User: The target is a dienelactone hydrolase domain-containing protein from leotiomyceta, possibly a single domain of it.
Target sequence: MQQEWDGFTTVVGYCTYQPARLKVAPVGYCFGAKYVVRSLGDGSIDAGYIAHPAAIEKSELEAVKGPLAIAAAEVDTIFPTNLRHDSEALLQKLGTPWQLNVYAGVTHGFAVRCDLSDKRQKYAKESAFLLALQWFEEHVGA
Starting nanobody: EVQLVESGGGLVQAGGSLRLSCVASGITISNDFVAWYRQPPGNERDWVATIYKDATLYADSVKGRFTVSRDNAKNTLYLQMNSLEPEDTATYYCWDENREIWGQGTLVTVSS

In silico complex, binder last:
Amino acid sequence: MQQEWDGFTTVVGYCTYQPARLKVAPVGYCFGAKYVVRSLGDGSIDAGYIAHPAAIEKSELEAVKGPLAIAAAEVDTIFPTNLRHDSEALLQKLGTPWQLNVYAGVTHGFAVRCDLSDKRQKYAKESAFLLALQWFEEHVGA
Amino acid sequence: EVQLVESGGGLVQAGGSLRLSCVASGITISNDFVAWYRQPPGNERDWVATIYKDATLYADSVKGRFTVSRDNAKNTLYLQMNSLEPEDTATYYCWDENREIWGQGTLVTVSS
Repeated sequence: MQQEWDGFTTVVGYCTYQPARLKVAPVGYCFGAKYVVRSLGDGSIDAGYIAHPAAIEKSELEAVKGPLAIAAAEVDTIFPTNLRHDSEALLQKLGTPWQLNVYAGVTHGFAVRCDLSDKRQKYAKESAFLLALQWFEEHVGA
Repeated sequence: EVQLVESGGGLVQAGGSLRLSCVASGITISNDFVAWYRQPPGNERDWVATIYKDATLYADSVKGRFTVSRDNAKNTLYLQMNSLEPEDTATYYCWDENREIWGQGTLVTVSS
């Protein structure tokens, strides 16, 4: 058990029982996304979902070996447009399932904190949450 | 009145060292995800290092040369930069994820 990231509070596990094994599908926000991606690369999780990710290296994304969904903000200094485009190109080469949603009019952090009285921000936050549920239902649900 | 203020930047020769500081006021950063980013001239901001509680993470380009640390009593984030290279030339920013705030930056110039 690795102790480097005791702050996995931003990663939420999703587990289903299957005969003979348990599937694990965490959610990662911002820096938590890095651990989800690393875990897809080393095979310790079955699927992953990340939102407004931070600190993901190209090599980590290239090593992904399981289903990965990404909810991204249109305007994000932490996950800017050029890095998002590079990430999509890398995802196309993986051969495992992936989905990338980009939400217009929102910024970094929108999936966990936003102004719910603003209809665009509310839609993006709720839609990003629904993406996670649908993704895990598809890839780890029974 | 919430702010992050970086200091410690300057001109240094390749192979040298600098220590950057980021002092927080109006918030307490001891339980936040706090990070260093850098923006080379004419380029996007790149992630450098993150600290959360006792855990640290480093970009591949700086691993082994840079150390991030925090002094909770001083509400201050540090970046110790060793074996500096010209490619480390950038404005260095601190960022608090929980508050989503940036400092104003401190310029580091590494000459060959």
What site does the nanobody cover?

Advisor: A patch of helices and loops around target F31, numbering each chain sequentially, without an antibody scheme. Binder F33, A35, W47, T50, W95 and E97 surround that ring. Binder Y37, W95 and W102 meet target I78, and binder E100 forms a salt bridge with target R113. All structures and binding effects here are predictions, so experiments might disagree.

User: The first candidate has F33->A and K53->R. Which binds more tightly, it or the starting design?

Advisor: The candidate, by prediction, so it becomes the parent for further changes. In CDR1, binder F33 lies against target W5 and F31, whereas the small alanine meets target F8. Binder R53 in CDR2 only grazes target D6. Binder Y52 now reaches target F8, and binder E97 gains a hydrogen bond to target H108 and a salt bridge to R113. Removing the ring may let the loops settle closer, though neither change is tested alone.

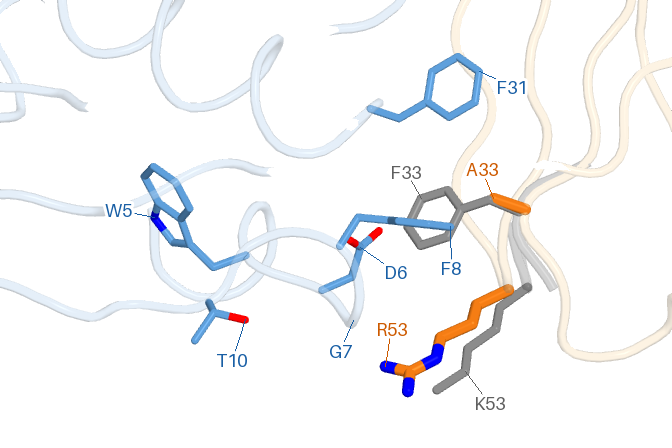
F33->A and K53->R near target W5, D6, F8 and F31, with old side chains gray, new ones orange and target residues blue. Throughout, dashed lines are the polar contacts of just the one model drawn; a bond that most other predictions lack is treated as absent in the text.

User: Is A35->I with E97->I affinity-enhancing, affinity-reducing or neutral?

Advisor: Strongly affinity-reducing, the predictions say. In the parent, binder A35 touches target F31, and E97 in CDR3 makes polar bonds to target H108 and R113. Isoleucine might crowd the first position and cannot supply those side-chain bonds at the second, but no reliable pose emerges to confirm this.

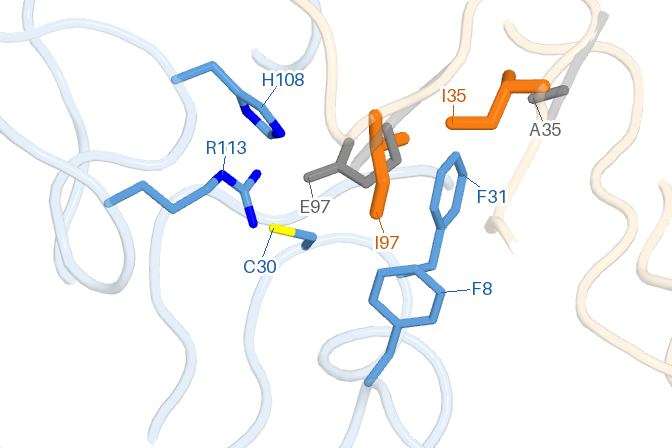
A35->I and E97->I laid onto the parent's pose, beside target F31, H108 and R113.

User: True or false: with Y58->W and W95->R, the nanobody no longer binds as well as the parent.

Advisor: True, predicted binding is far weaker. Binder Y58 hardly meets target E57, but W95 in CDR3 rests on target F31 and I78. The candidate has no dependable pose; a charge on that hydrophobic patch is a plausible cause.

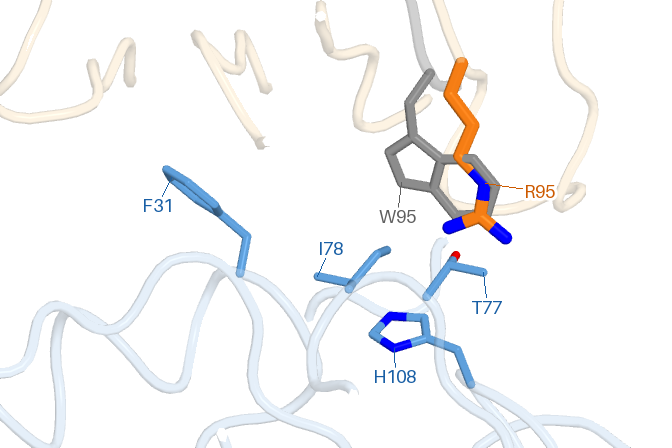
W95->R beside target F31, I78 and H108.

User: Would A35->R with A59->W disrupt binding?

Advisor: Yes, severe disruption is expected. Both alanines give way to bulky side chains, binder position 35 against target F31 and position 59 at the fringe near target E57. Arginine may not fit beside the ring, although the new arrangement is too uncertain to tell.

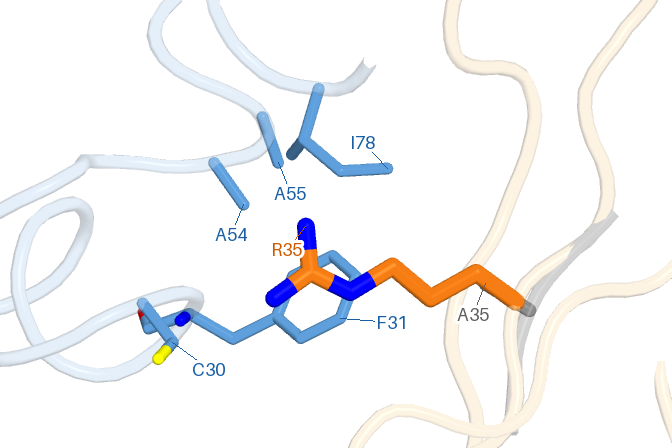
A35->R laid onto the parent's pose, near target C30, F31 and I78.

User: Estimate whether L57->E with A59->S improves, impairs or maintains binding.

Advisor: It likely impairs binding greatly. In the parent's CDR2, L57 leans on target K34 and Y35, while binder A59 is peripheral. Losing leucine's packing could matter, yet an acid might seem suited to the nearby lysine. With no trustworthy pose, the contacts leave this unexplained.

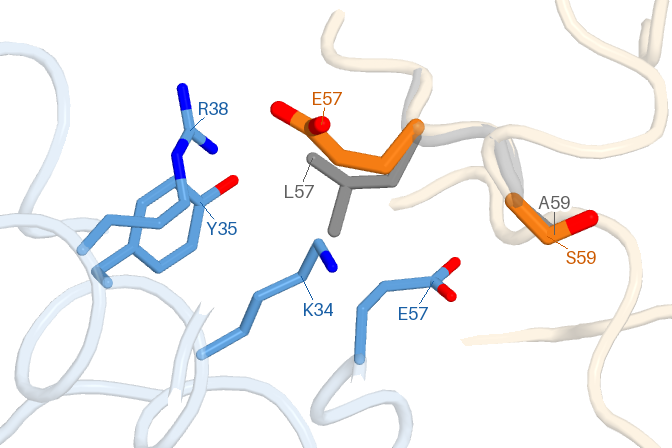
L57->E and A59->S laid onto the parent's pose, near target K34, Y35, R38 and E57.

User: Compare the T50->F, E97->M candidate with the parent: which binds more tightly?

Advisor: The parent, by a wide predicted margin. Binder T50 in CDR2 already touches target F31, so phenylalanine may lack room. Methionine is about as long as binder E97 but has no charge to offer target R113. These are inferences, since the candidate cannot be placed reliably.

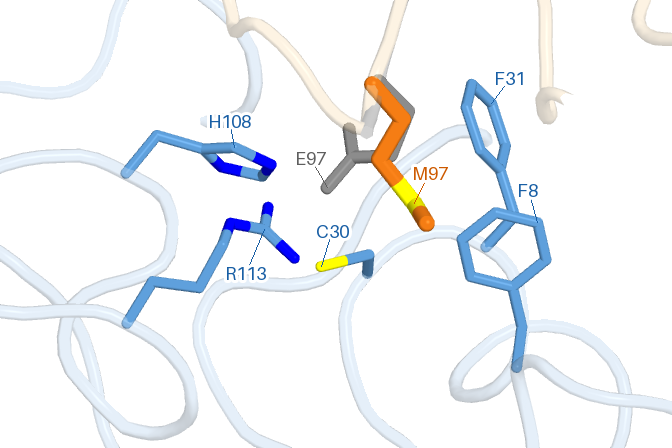
E97->M laid onto the parent's pose, beside target F31, H108 and R113.

User: How would you categorise R53->G with N98->A?

Advisor: As affinity-enhancing in the predictions, making this the new parent. Binder position 53 gives up its faint touch on target D6, and A98 in CDR3 skims target R113 as the asparagine does. Binder A33 gains target F31 and binder E100 gains target H108. However, binder Y37 leaves target F31, binder E97 loses its hydrogen bond to target H108, and binder E100 loses packing against target R113. This mixed exchange does not clearly explain the gain.

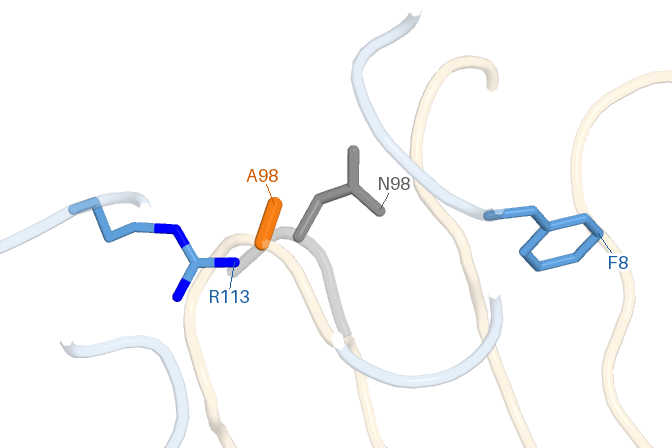
N98->A with target F8 and R113.

User: True or false: changing binder A55->L and E97->Q weakens binding.

Advisor: False; computed binding is about the same, and the parent stays. The pose differs, however. Binder position 55, previously without a steady contact, now meets target F31 and A55. Binder Q97 leaves target C30, F31 and R113 to hydrogen-bond with target D76 and the backbone of T77. The new contacts may offset the old, so this does not show that glutamine suits the parent's pose.

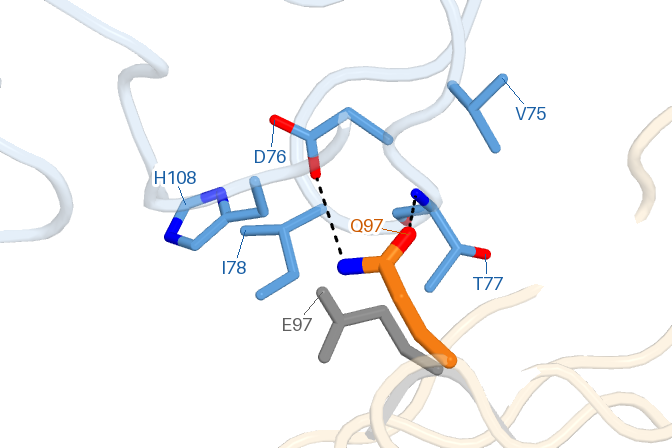
E97->Q near target D76 and T77, with the parent laid onto the new pose.

User: Would A59->G with E100->T disrupt binding?

Advisor: Yes, modelled binding falls sharply, leaving no convincing pose. In the parent's CDR3, E100 lies against target H108 and pairs with target R113. Threonine is shorter and uncharged, and glycine may loosen CDR2; either could contribute.

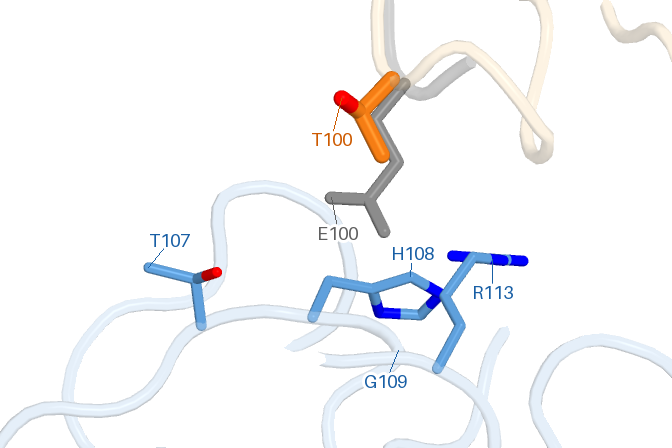
E100->T laid onto the parent's pose, beside target H108, G109 and R113.

User: Does A59->R with E97->F seem to improve, impair or maintain binding?

Advisor: It is predicted to impair it badly. Binder E97 fits against target C30 and F31 while pairing with R113, and phenylalanine would bring bulk without the charge. Binder R59 could in principle attract target E57, but there is no credible pose to support that.

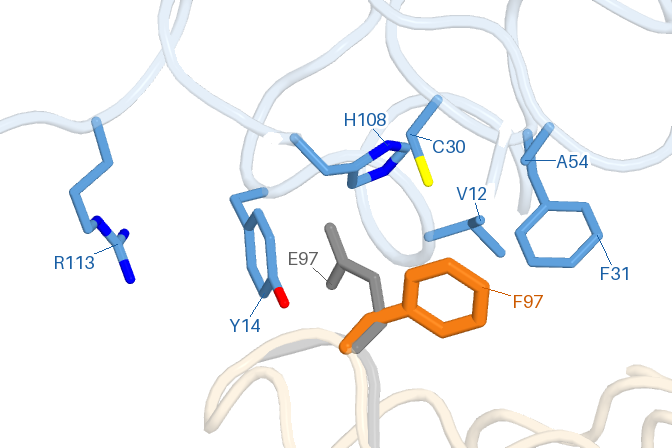
E97->F among target C30, F31, H108 and R113.

User: Which binds more tightly, the parent or a candidate with T50->P and Y52->L?

Advisor: The parent is expected to, by far. Its T50 and Y52 contact target F31 and F8, respectively. Proline may distort the CDR2 backbone, and leucine removes an aromatic partner for target F8. The candidate's placement is too uncertain to separate these possibilities.

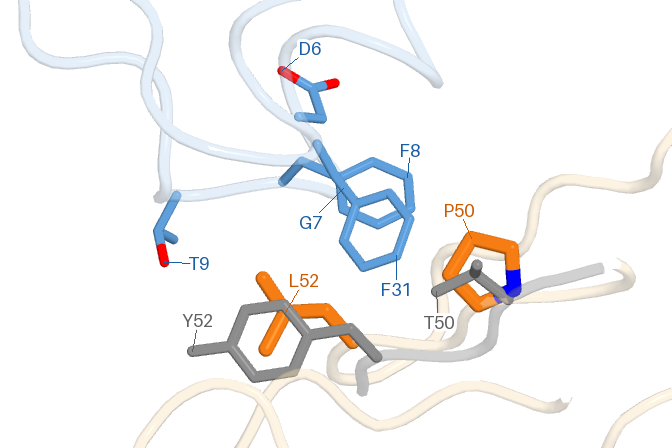
T50->P and Y52->L near target F8 and F31.

User: Categorise L57->D with Y58->D: enhancing, reducing or neutral?

Advisor: Enhancing for predicted affinity, and both changes enter the parent. Binder D57 trades leucine's packing on target K34 for a hydrogen bond to target Y35 and a salt bridge with R38. Binder D58 has no lasting contact, where tyrosine has only a marginal one. Binder D60 gains a hydrogen bond to target S59, and binder K63 no longer sits near the like charge of target R38, though binder E97 loses its salt bridge. Aspartate appears to suit this basic helix. Charge alone may not suffice, given the earlier glutamate candidate; length or the accompanying changes could matter.

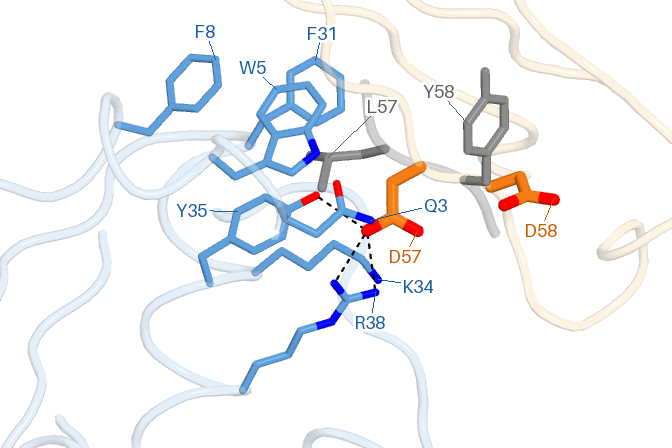
L57->D and Y58->D beside target K34, Y35 and R38.

User: True or false: I51->V with E100->W binds less well than this parent.

Advisor: True, according to the predictions. Binder position 51 makes no steady contact either way. Binder W100 still covers target H108 and R113 and adds G109, but cannot keep the salt bridge. New framework contacts with target E57, T77 and P80 apparently fail to compensate, suggesting that charge serves better than bulk here.

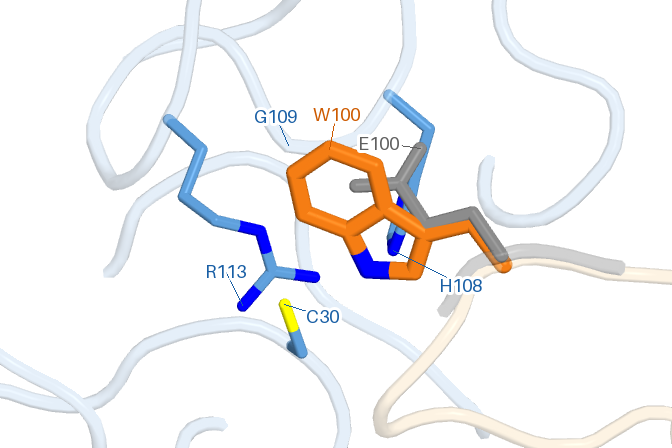
E100->W against target H108, G109 and R113.

User: Would D57->G with E97->S disrupt binding?

Advisor: Yes, the predicted loss is large. Binder G57 has no side chain to reach target Y35 or R38. Binder S97 only brushes target R113, giving up glutamate's contacts with target C30 and F31. Binder D60 also loses its hydrogen bond to target S59. Two separate anchors seem to weaken together.

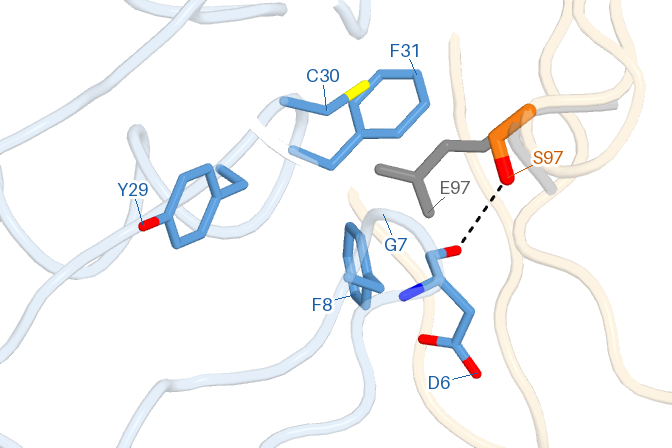
E97->S near target Y29, C30 and F31.

User: What is your estimate for A98->N with R99->H?

Advisor: It likely maintains binding, and the parent is kept. Binder position 98 just skims target R113 with either side chain, and position 99 has no stable partner. Binder W102 gains a hydrogen bond to target T77 while binder A33 leaves target F8. Restoring asparagine without evident cost suggests that binder A98 is not essential.

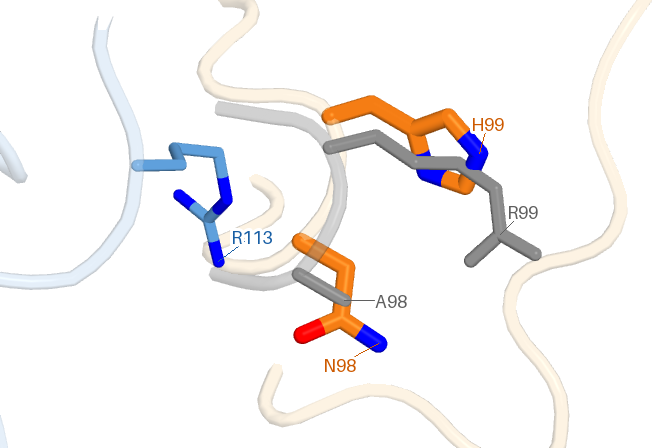
A98->N and R99->H near target R113.

User: Compare T50->Q plus A59->R with the parent: which holds the target more tightly?

Advisor: The parent does, as modelled. Binder Q50 retains threonine's contact with target F31 and adds a hydrogen bond to target Y35, while binder R59, like alanine, scarcely reaches target E57. The contacts do not explain the decline; an extra hydrogen bond need not bring a net gain.

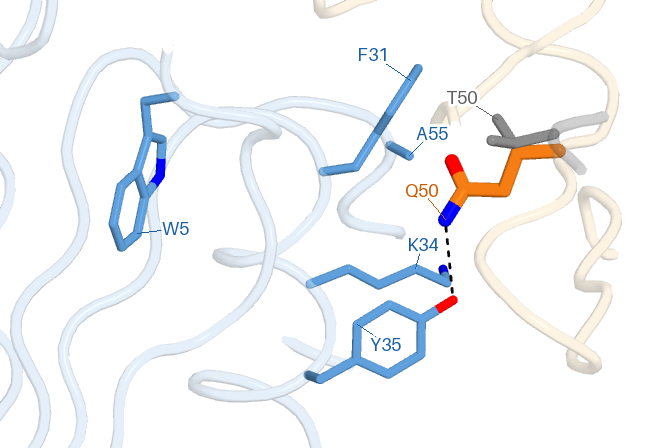
T50->Q beside target F31, K34 and Y35.

User: Which category fits D57->G with E100->D?

Advisor: Affinity-reducing, with a large computed drop. Binder G57 loses the bonds to target Y35 and R38, and the link from binder D60 to target S59 goes again. Binder D100 keeps its charge but loses target R113 and hardly reaches H108, probably because it is one carbon shorter. Neither change can be blamed alone.

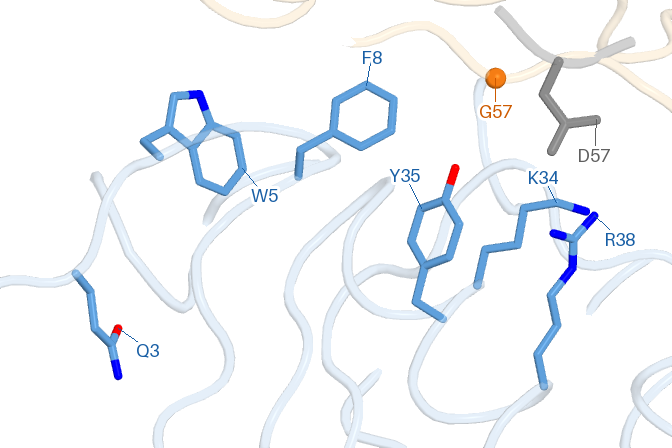
D57->G near target K34, Y35 and R38.

User: Which design is best overall?

Advisor: The parent carrying F33->A, K53->G, L57->D, Y58->D and N98->A. Its predicted binding is far better than the starting design's, with moderate confidence in the interface.
Its sequence: EVQLVESGGGLVQAGGSLRLSCVASGITISNDAVAWYRQPPGNERDWVATIYGDATDDADSVKGRFTVSRDNAKNTLYLQMNSLEPEDTATYYCWDEAREIWGQGTLVTVSS

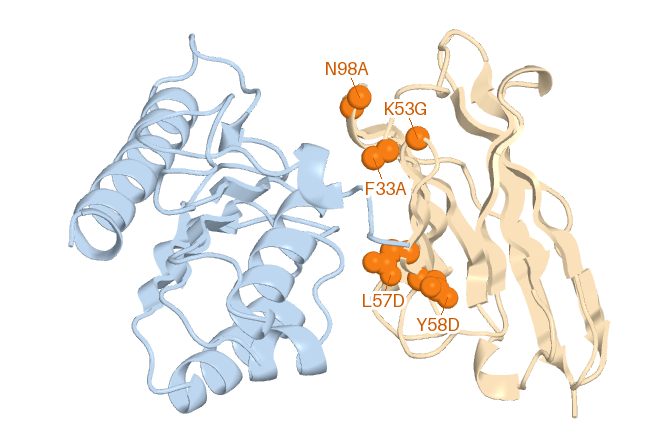
The final complex, with the target pale blue, the binder pale orange and side chains that differ from the start as orange spheres.

User: What does this target want from a binder?

Advisor: The predictions favor a hydrophobic centre with well-placed acids around it. Small binder residues A33, A35 and T50 fit against target F31, while aromatic binder Y37, Y52, W95 and W102 cover the patch formed by target F8, F31 and I78. Aspartate at binder 57 engages target Y35 and R38. Glutamate at binder 97 lies along target C30 and F31, and glutamate at binder 100 has the reach to pair with target R113. Binder positions 98 and 99 look more tolerant.

The predictions disfavor bulk at binder 35 or 50, a positive charge at 95, glycine at 57, and shortening or neutralising 100. Hydrophobic residues or serine at binder 97 also fare poorly, and glutamine breaks even only in another pose. Every candidate altering binder A59 does worse, despite its slight contact. Because all the changes come in pairs, these preferences for individual positions remain inferences.